Mutating a nanobody against an Escherichia coli AIDA repeat-containing protein

A tryptophan stands out from a strand of the target, an AIDA repeat-containing protein from Escherichia coli, with charged side chains and several loops nearby. The binder is a 126-residue nanobody. All structures and binding changes described here come from computation, with nothing measured at the bench.

Target sequence: GGIAGNTTVTTNGRQVVLEGGTASDTVIRDGGGESLNGLAVNTTLNNRGEQWVHEGGVATGTIINRDGYQSVKSGGLATGTIINTGAEGGPDSDNSYTGQKVQGTAESTTINKNGRQIILFSGLARDTLIYAGGDQSVHGRALNTTLNGGYQYVHRDGLALNTVINEGGWQVVKAGGAAGNTTINQNGELRVHAGGEATAVTQNTGGALVT

Starting nanobody: QVQLVESGGGLVQPGGSLRLSCAASGSIIEFFAMGWYRQAPGKQRELVAHISTGGSTNYADSVKGRFTISRDNAKNTVYLQMNSLKPEDTAVYYCNESDWYGSNINNPDLFGISSWGQGTQVTVSS

The two are predicted to dock like this:
Amino acid sequence: GGIAGNTTVTTNGRQVVLEGGTASDTVIRDGGGESLNGLAVNTTLNNRGEQWVHEGGVATGTIINRDGYQSVKSGGLATGTIINTGAEGGPDSDNSYTGQKVQGTAESTTINKNGRQIILFSGLARDTLIYAGGDQSVHGRALNTTLNGGYQYVHRDGLALNTVINEGGWQVVKAGGAAGNTTINQNGELRVHAGGEATAVTQNTGGALVT
Amino acid sequence: QVQLVESGGGLVQPGGSLRLSCAASGSIIEFFAMGWYRQAPGKQRELVAHISTGGSTNYADSVKGRFTISRDNAKNTVYLQMNSLKPEDTAVYYCNESDWYGSNINNPDLFGISSWGQGTQVTVSS
């Protein structure tokens, strides 16, 4: 496997990391892309920079900034992703869902203001930490999500287990969605819509459960 | 598994209209770029129309003003409205779902980031 370091990928540029290969400290911007069947460490995705983590691929420590986008395909793994989207997308942004899409596995993702993680039907995200202004949409499975002012939306067929809701955080379980073992702490809220299901809820002092 | 199923093709006279539909399953098209491509016998597959996740559209020059791509995220379906059809529009039309965002919409298979339907035949003849 080849090794690449400190690469910048810009308009129409592509870095391809084949099985057995490694790339480190790559900066992707202006519509550039990184395609992984191998390992990428500390990739930065700026201004429409894109990263695709294919089956067998691993992305560790990816930082997603304004209009950056990481897609974790079935069989791919992203660990330690940080989603730092800007306060505002421009009116001309083509990517209204800047952040991370998960069809494979995402571990230990941190979601900051305006960041988004979207867990699709086959996707699994575990140990996600979501701050105020960030959110997670669960169409697949979310395990051990912590809401420090952030929001989690559990959609039809989605499952969220062991969510902890701290101050300012909200879990919303929509029709057909399911949440289990949610802990609601002071000034956190769990909202269960008609047709949604929440079981084994722990409601601590100052937490709100709305049905 | 993503499955894209095209419908609405057929035989039509020059100047006529058709509306193609692409119903997706195993995917949530809201979170992907979608496109229509076509392939005439003996030719390479070519872009017809593309719509980004944010709703921006791009069209091949040969179809501008005659074709319109749209999506209905609630129905998980993308459409191609084809008006003022010409014999040159005769082809198999394919629906495409892609993770790619950027200027390379003419080659969505690059890096294995897209899914294709089976295609629907459009024939424009007098």

Numbering runs sequentially along each chain rather than by an antibody scheme. At the start, the binder's CDR3 loop surrounds that tryptophan, Trp52. CDR1 lies against target Ile118, Leu120, Phe121 and His139, and CDR2 meets target Asp94. Each round mutates the parent, meaning the best design so far.

1. Ile28Val, Thr53Lys and Gly112Ser give a variant predicted to bind far worse than the parent. Binder Ile28 rests on target Leu120, Phe121 and His139, Thr53 hydrogen-bonds to the Asp94 backbone, and Gly112 grazes His54. Valine shortens a nonpolar contact and lysine replaces a compact hydroxyl with a long, charged chain. The variant has no reliable placement, so neither explanation can be checked.

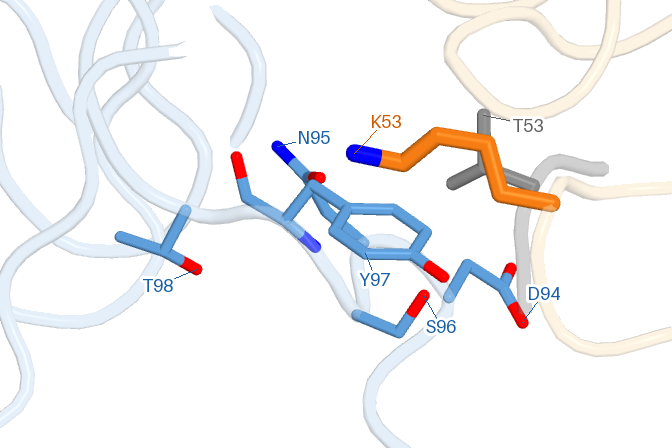
Thr53Lys overlaid on the parent's pose near target Asp94 to Thr98, with the old side chain gray, the new one orange and target residues blue. In every panel, a dashed line is a polar contact in that particular model; the text follows the consensus of the predictions, so the two can differ.

2. With Glu30Ser and Tyr101Phe, the modelled interface is far poorer than the parent's. Binder Glu30 has no steady contact, and Tyr101 bonds to target Glu50 through its backbone, which phenylalanine could also do. The contacts do not explain why the variant fails to dock convincingly.

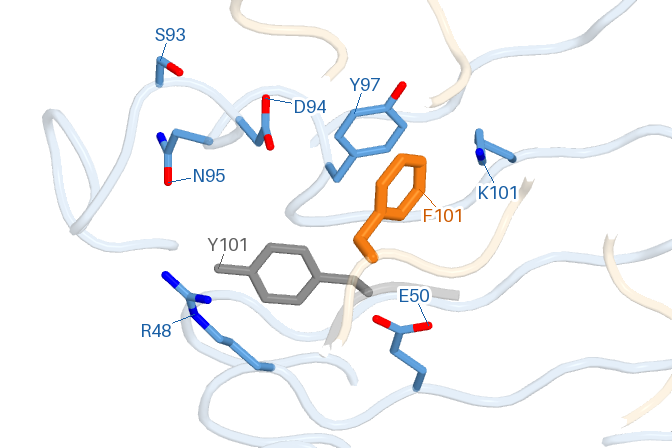
Tyr101Phe near target Glu50, Asn95 and Tyr97.

3. Glu30Gly with Trp100Asn sharply weakens predicted engagement of the target. Binder Trp100, in CDR3, lies against target Glu50 and Trp52, and asparagine cannot supply its broad aromatic face. That loss may be why no clear pose emerges, although glycine could also loosen CDR1.

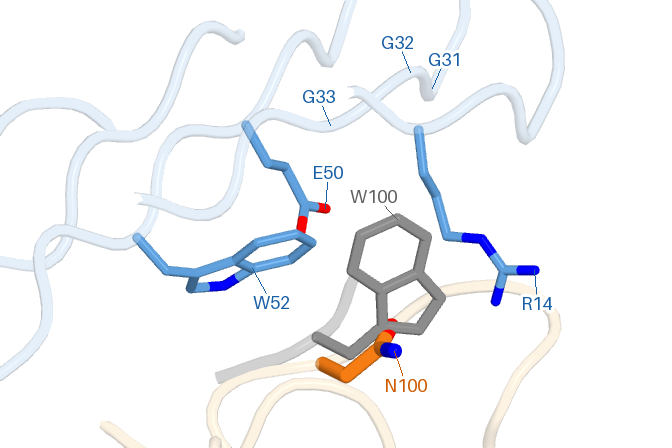
Trp100Asn near target Arg14, Glu50 and Trp52.

4. The Ser52Thr, Ser56Thr and Gly112Ile variant is expected to be a much worse binder. Both CDR2 serines meet target Asp94, Ser52 by packing and Ser56 by a hydrogen bond. Threonine keeps the hydroxyl but adds a methyl group, while isoleucine adds bulk near target His54. Crowding is plausible, but the new pose is too uncertain to show it.

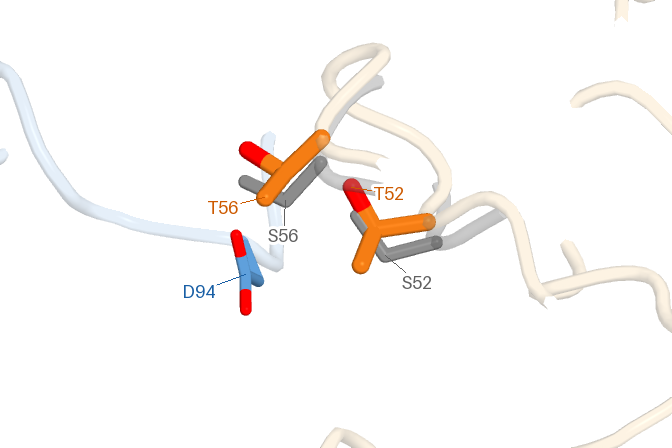
Ser52Thr and Ser56Thr overlaid on the parent's pose beside target Asp94.

5. For Ser56Arg with Gly112Asp, the computed interface is far worse, and the binder's position is unresolved. Arginine might seem a natural partner for target Asp94, but it may be too long to replace the close hydrogen bond from Ser56. Alternatively, the CDR3 turn near target His54 may depend on glycine's flexibility at position 112.

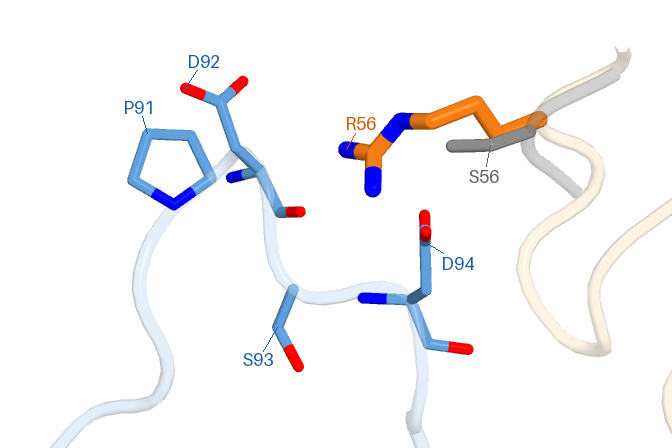
Ser56Arg overlaid on the parent's pose near target Pro91 to Asp94.

6. Phe31Ile, Phe32His and Asp99Pro cause a steep fall in predicted binding, leaving no dependable pose. The binder's phenylalanines cover target Leu120, with Phe31 also reaching Ile118 and His139. Binder Asp99 forms salt bridges with Lys73 and Lys101 and hydrogen bonds with Tyr69 and Ser71. Proline has no charge to balance those lysines, but its effect cannot be separated from the altered CDR1 packing.

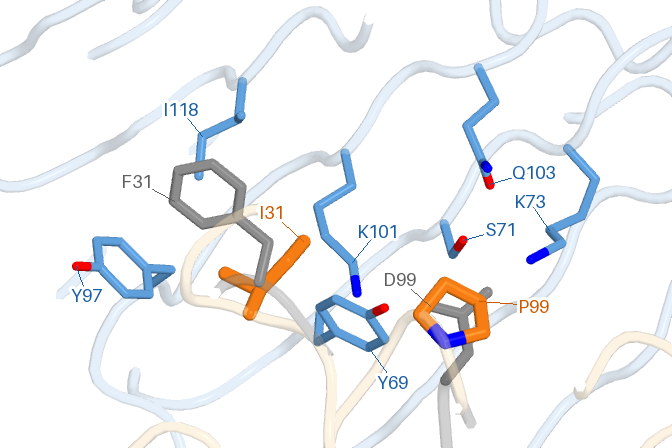
Asp99Pro and Phe31Ile overlaid on the parent's pose near target Ser71, Lys73, Lys101 and Ile118.

7. Glu30Asp, Tyr101Val and Phe111Met yield a far worse binder in the prediction, with no settled orientation. Binder Phe111 packs against target Arg14, Ser35 and Trp52, where a flat ring may suit better than flexible methionine. Branched valine could also disturb the backbone that bonds to target Glu50. Position 30 has no steady contact to lose.

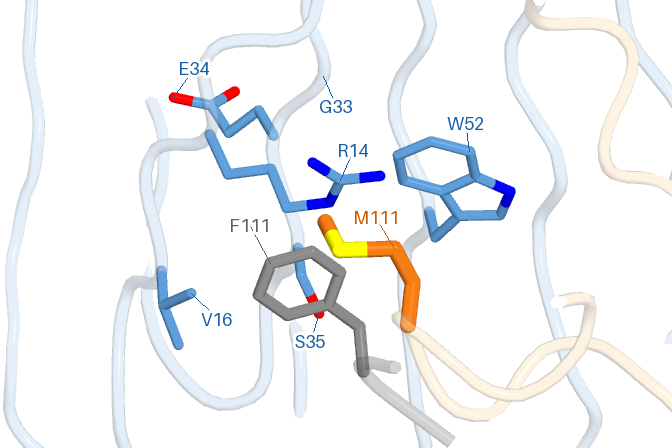
Phe111Met near target Arg14, Ser35 and Trp52.

8. With Phe31Glu, Ser52Asn and Trp100Glu, the modelled interface deteriorates greatly and the pose becomes uncertain. One new carboxylate replaces a ring that covers target Ile118 and Leu120, and the other replaces a ring beside acidic Glu50. Burying charge and bringing like charges together are both likely to be costly. Asparagine also enlarges the binder's contact residue at target Asp94.

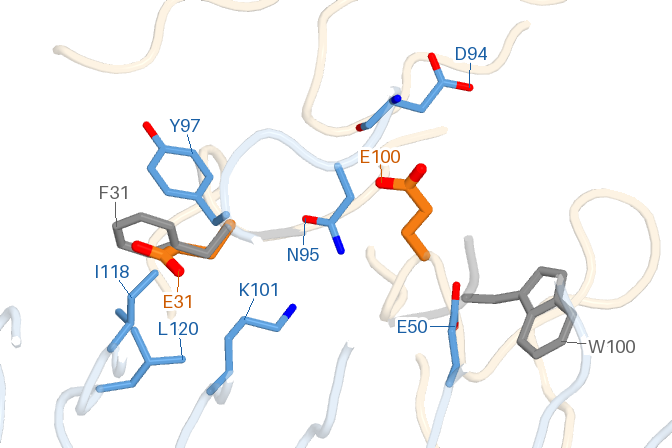
Phe31Glu and Trp100Glu overlaid on the parent's pose near target Glu50, Ile118 and Leu120.

9. Predicted engagement wanes with Ser98Leu and Leu110Phe. Neither CDR3 position touches the target steadily in the parent, and the variant cannot be placed with confidence. The contacts offer no explanation, though larger side chains might reshape the loop.

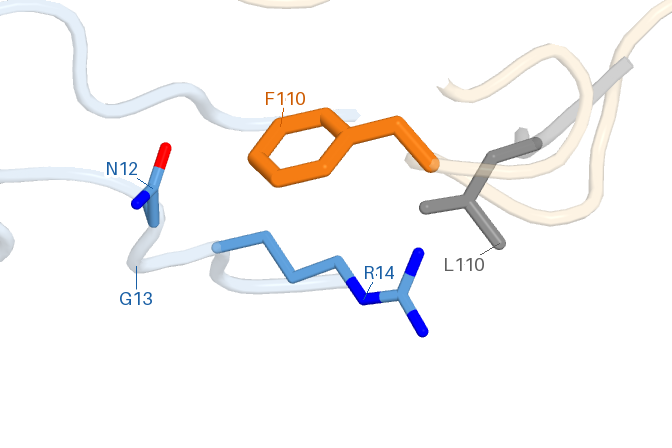
Leu110Phe near target Asn12, Gly13 and Arg14.

10. The Phe31Tyr, Ala33Pro and Tyr101Met variant is predicted to be a far better binder and becomes the parent. Binder Tyr31 keeps phenylalanine's packing on target Ile118, Leu120 and His139 and its backbone bond to Lys101, while adding a hydrogen bond to His139 and contact with Tyr97. Met101 retains the backbone bond to Glu50 and now packs against Glu50, Tyr69 and Tyr97. Elsewhere, binder Phe32 gains contact with Lys101, and Thr53 with Tyr97. Tyrosine appears to suit a nonpolar patch with a polar rim, and methionine may bend to fit between the target's rings. Pro33 makes no steady contact but could stiffen CDR1. The credit belongs to the three mutations together.

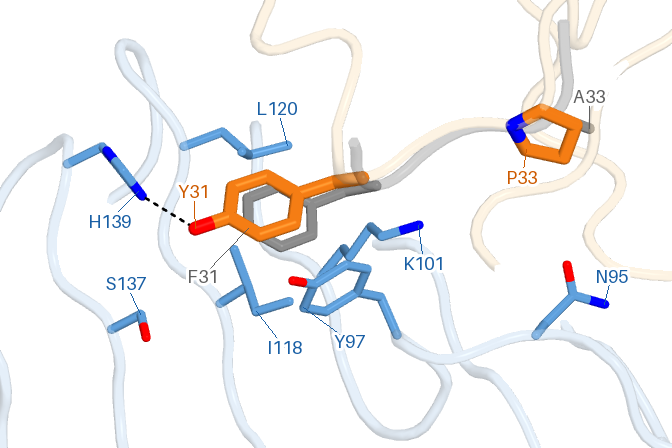
Phe31Tyr and Ala33Pro near target Tyr97, Lys101, Ile118, Leu120 and His139.

11. For Tyr31Ser, Phe32Tyr and Leu110Ile, the computed interface falls far below the new parent's, with no trustworthy pose. Serine keeps a hydroxyl but lacks the ring that spans target Tyr97, Ile118, Leu120 and His139, so it probably leaves a gap. The other mutations alter Phe32's contact with target Lys101 and Leu120, and the contact Leu110 now makes with Arg14.

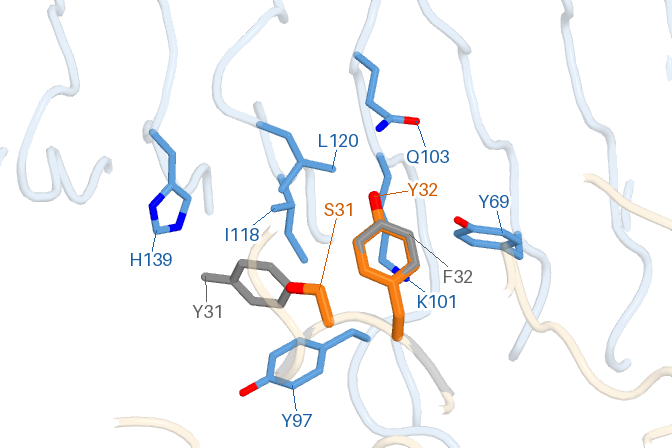
Tyr31Ser and Phe32Tyr overlaid on the parent's pose near target Tyr97, Lys101 and Leu120.

12. Tyr31Val, Thr53His and Ile113Trp greatly reduce expected binding, and the variant finds no definite position. Valine is nonpolar but lacks tyrosine's reach and its hydroxyl for target His139. Histidine replaces a threonine that now bonds to the target's Ser96 backbone and touches Tyr97. Tryptophan may be too bulky where Ile113 meets target Trp52. Any of these could contribute.

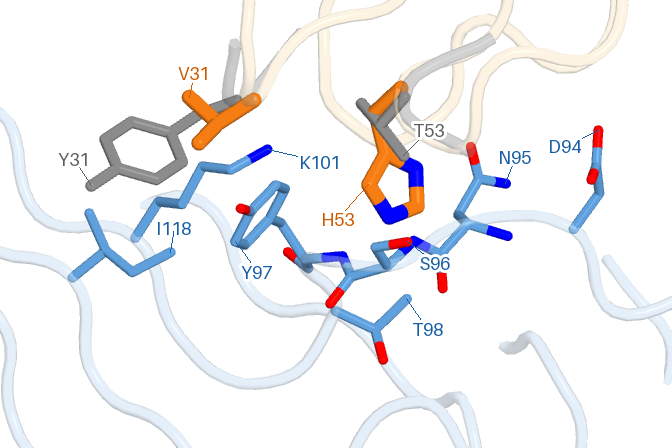
Tyr31Val and Thr53His overlaid on the parent's pose near target Ser96, Tyr97 and Ile118.

13. Glu30Ser with Thr53Phe makes a worse predicted binder. In this parent, Glu30 packs against target Tyr97 and hydrogen-bonds to it, whereas the shorter serine does neither. Phe53 still touches Tyr97 but has no hydroxyl for the Ser96 backbone. Binder Tyr31 also loses Tyr97, and Phe111 loses Val16 and Ser35. The result suggests that packing alone does not replace the hydrogen bonds to this target loop.

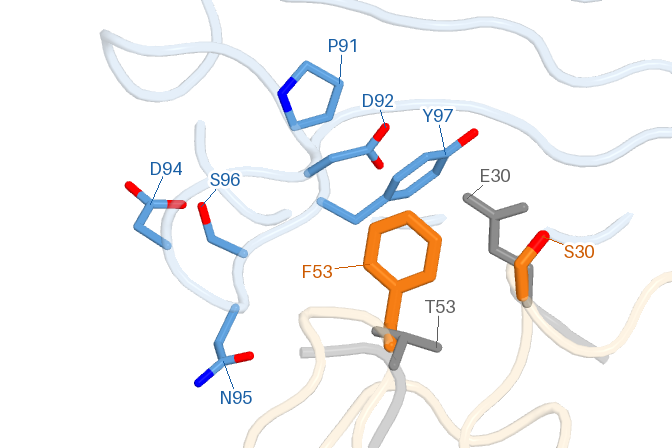
Thr53Phe and Glu30Ser near target Asp94, Ser96 and Tyr97.

14. With Ser27Tyr, Ile28Val and Leu110Tyr, the modelled interface is poorer than the parent's. Binder Tyr27 only brushes target Phe121, as serine does. Val28 keeps His139 but trades Phe121 for Leu120, and Tyr110 leaves Arg14 to pack on Asn12 and bond to its backbone. Binder Thr53 and Phe111 gain contacts with Asn95 and Gly33, but Glu30 loses Tyr97 and Phe111 loses Val16. The new contacts apparently fail to repay those given up.

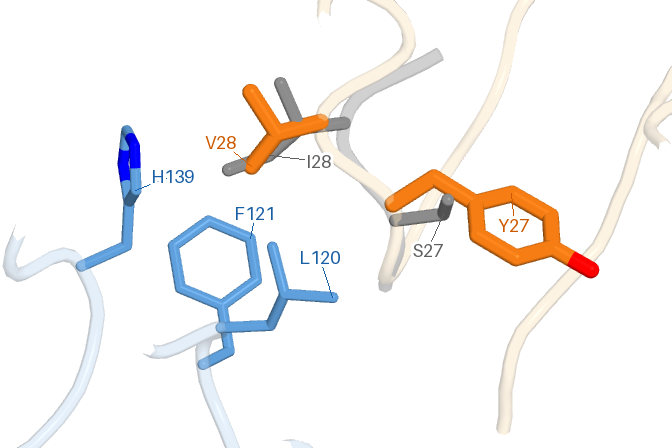
Ile28Val and Ser27Tyr near target Leu120, Phe121 and His139.

15. Gly55Asn and Asn104Gly strengthen predicted engagement, and both pass into the new parent. Neither new residue contacts the target steadily, and the old Asn104 only skims Arg14. Binder Ser52 shifts its hydrogen bond from the side chain of target Asp94 to its backbone, while Phe111 loses Val16 and Ser35. These changes do not clearly explain the gain, which may come from adjusted CDR2 or CDR3 geometry.

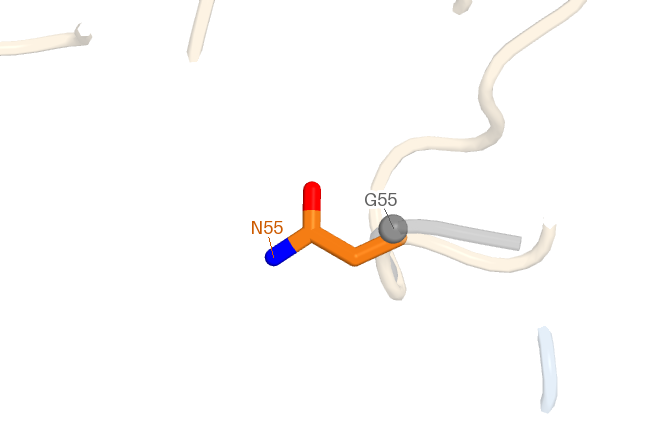
Gly55Asn, with no target residue close enough to be drawn.

16. The Ile28Gln and Phe32Tyr variant is computed to bind far worse. Binder Gln28 keeps isoleucine's contacts with target Phe121 and His139, adds Leu120, and hydrogen-bonds to His139 and the Phe121 backbone. However, Tyr32 keeps only Leu120 and loses Lys101. In CDR2, Ser52, Thr53 and Gly54 all lose hydrogen bonds to the target backbone at Asp94 and Ser96. A local gain in CDR1 seems to come at the expense of the fit elsewhere.

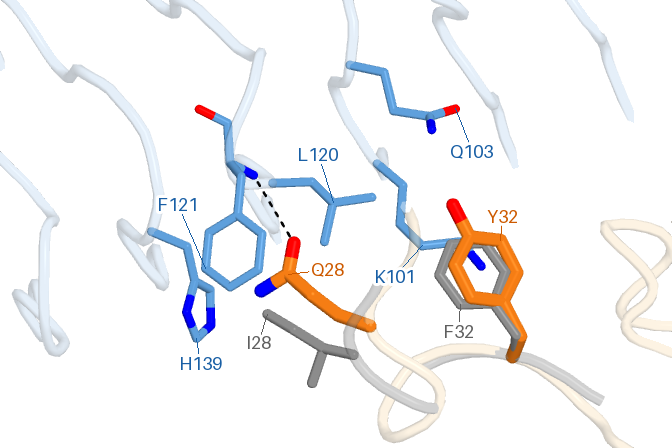
Ile28Gln and Phe32Tyr near target Lys101, Leu120, Phe121 and His139.

17. For Tyr31Phe, Met101Arg and Ile113Gly, the predicted interface is far worse and the pose indeterminate. Phenylalanine gives up the hydrogen bond to target His139, although the starting design docks with this residue. Arginine introduces charge where methionine nestles among Glu50, Tyr69, Asn95 and Tyr97, and glycine removes the side chain touching target Trp52. The two CDR3 mutations are the likelier causes, but neither is tested alone.

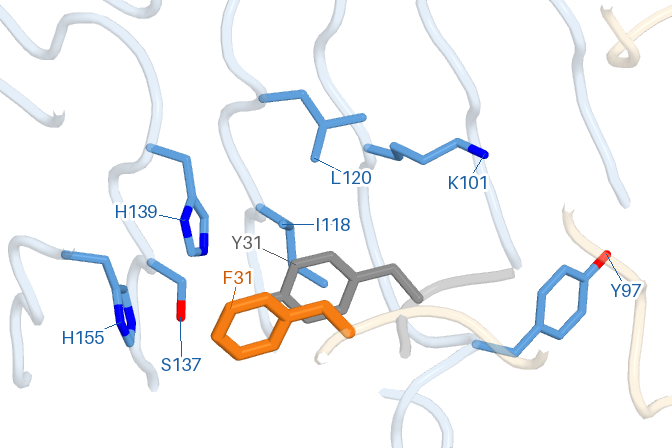
Tyr31Phe near target Tyr97, Ile118, Leu120 and His139.

The best design overall is the round 15 variant, carrying Phe31Tyr, Ala33Pro, Gly55Asn, Tyr101Met and Asn104Gly. Its interface is modelled with confidence, and its predicted binding is far better than that of the starting nanobody.

Final nanobody: QVQLVESGGGLVQPGGSLRLSCAASGSIIEYFPMGWYRQAPGKQRELVAHISTGNSTNYADSVKGRFTISRDNAKNTVYLQMNSLKPEDTAVYYCNESDWMGSGINNPDLFGISSWGQGTQVTVSS

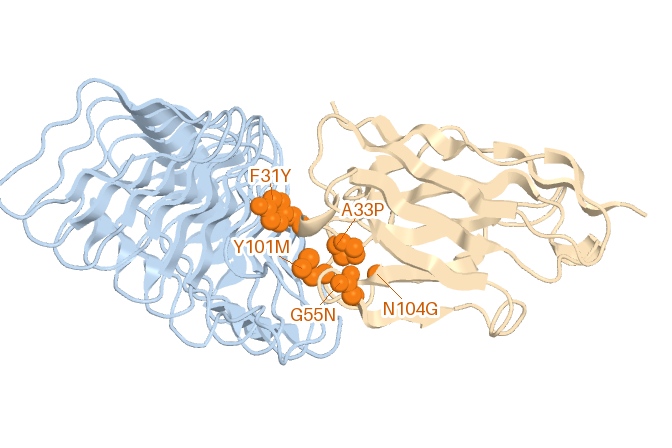
The final complex, with the target pale blue, the binder pale orange and side chains that differ from the start as orange spheres.

Because every round combines mutations, the preferences at single positions remain inferences. In CDR1, the predictions favor tyrosine at binder position 31, covering target Ile118 and Leu120 and bonding to His139, flanked by nonpolar Ile28 and Phe32. In CDR2, they favor small residues, with Ser52, Thr53, Gly54 and Ser56 supplying hydrogen bonds to target Asp94 and Ser96. In CDR3, they favor acidic Asp99 against target Lys73 and Lys101, with Trp100, Phe111 and Ile113 around Trp52. Flexible, uncharged Met101 fills the space by target Tyr69 and Tyr97, while the backbone at 101 and 102 bonds to Glu50.

The predictions disfavor variants that remove or charge the aromatic contacts, enlarge the CDR2 residues at positions 52, 53 and 56, or gain local hydrogen bonds while losing those to the target's Asp94 loop.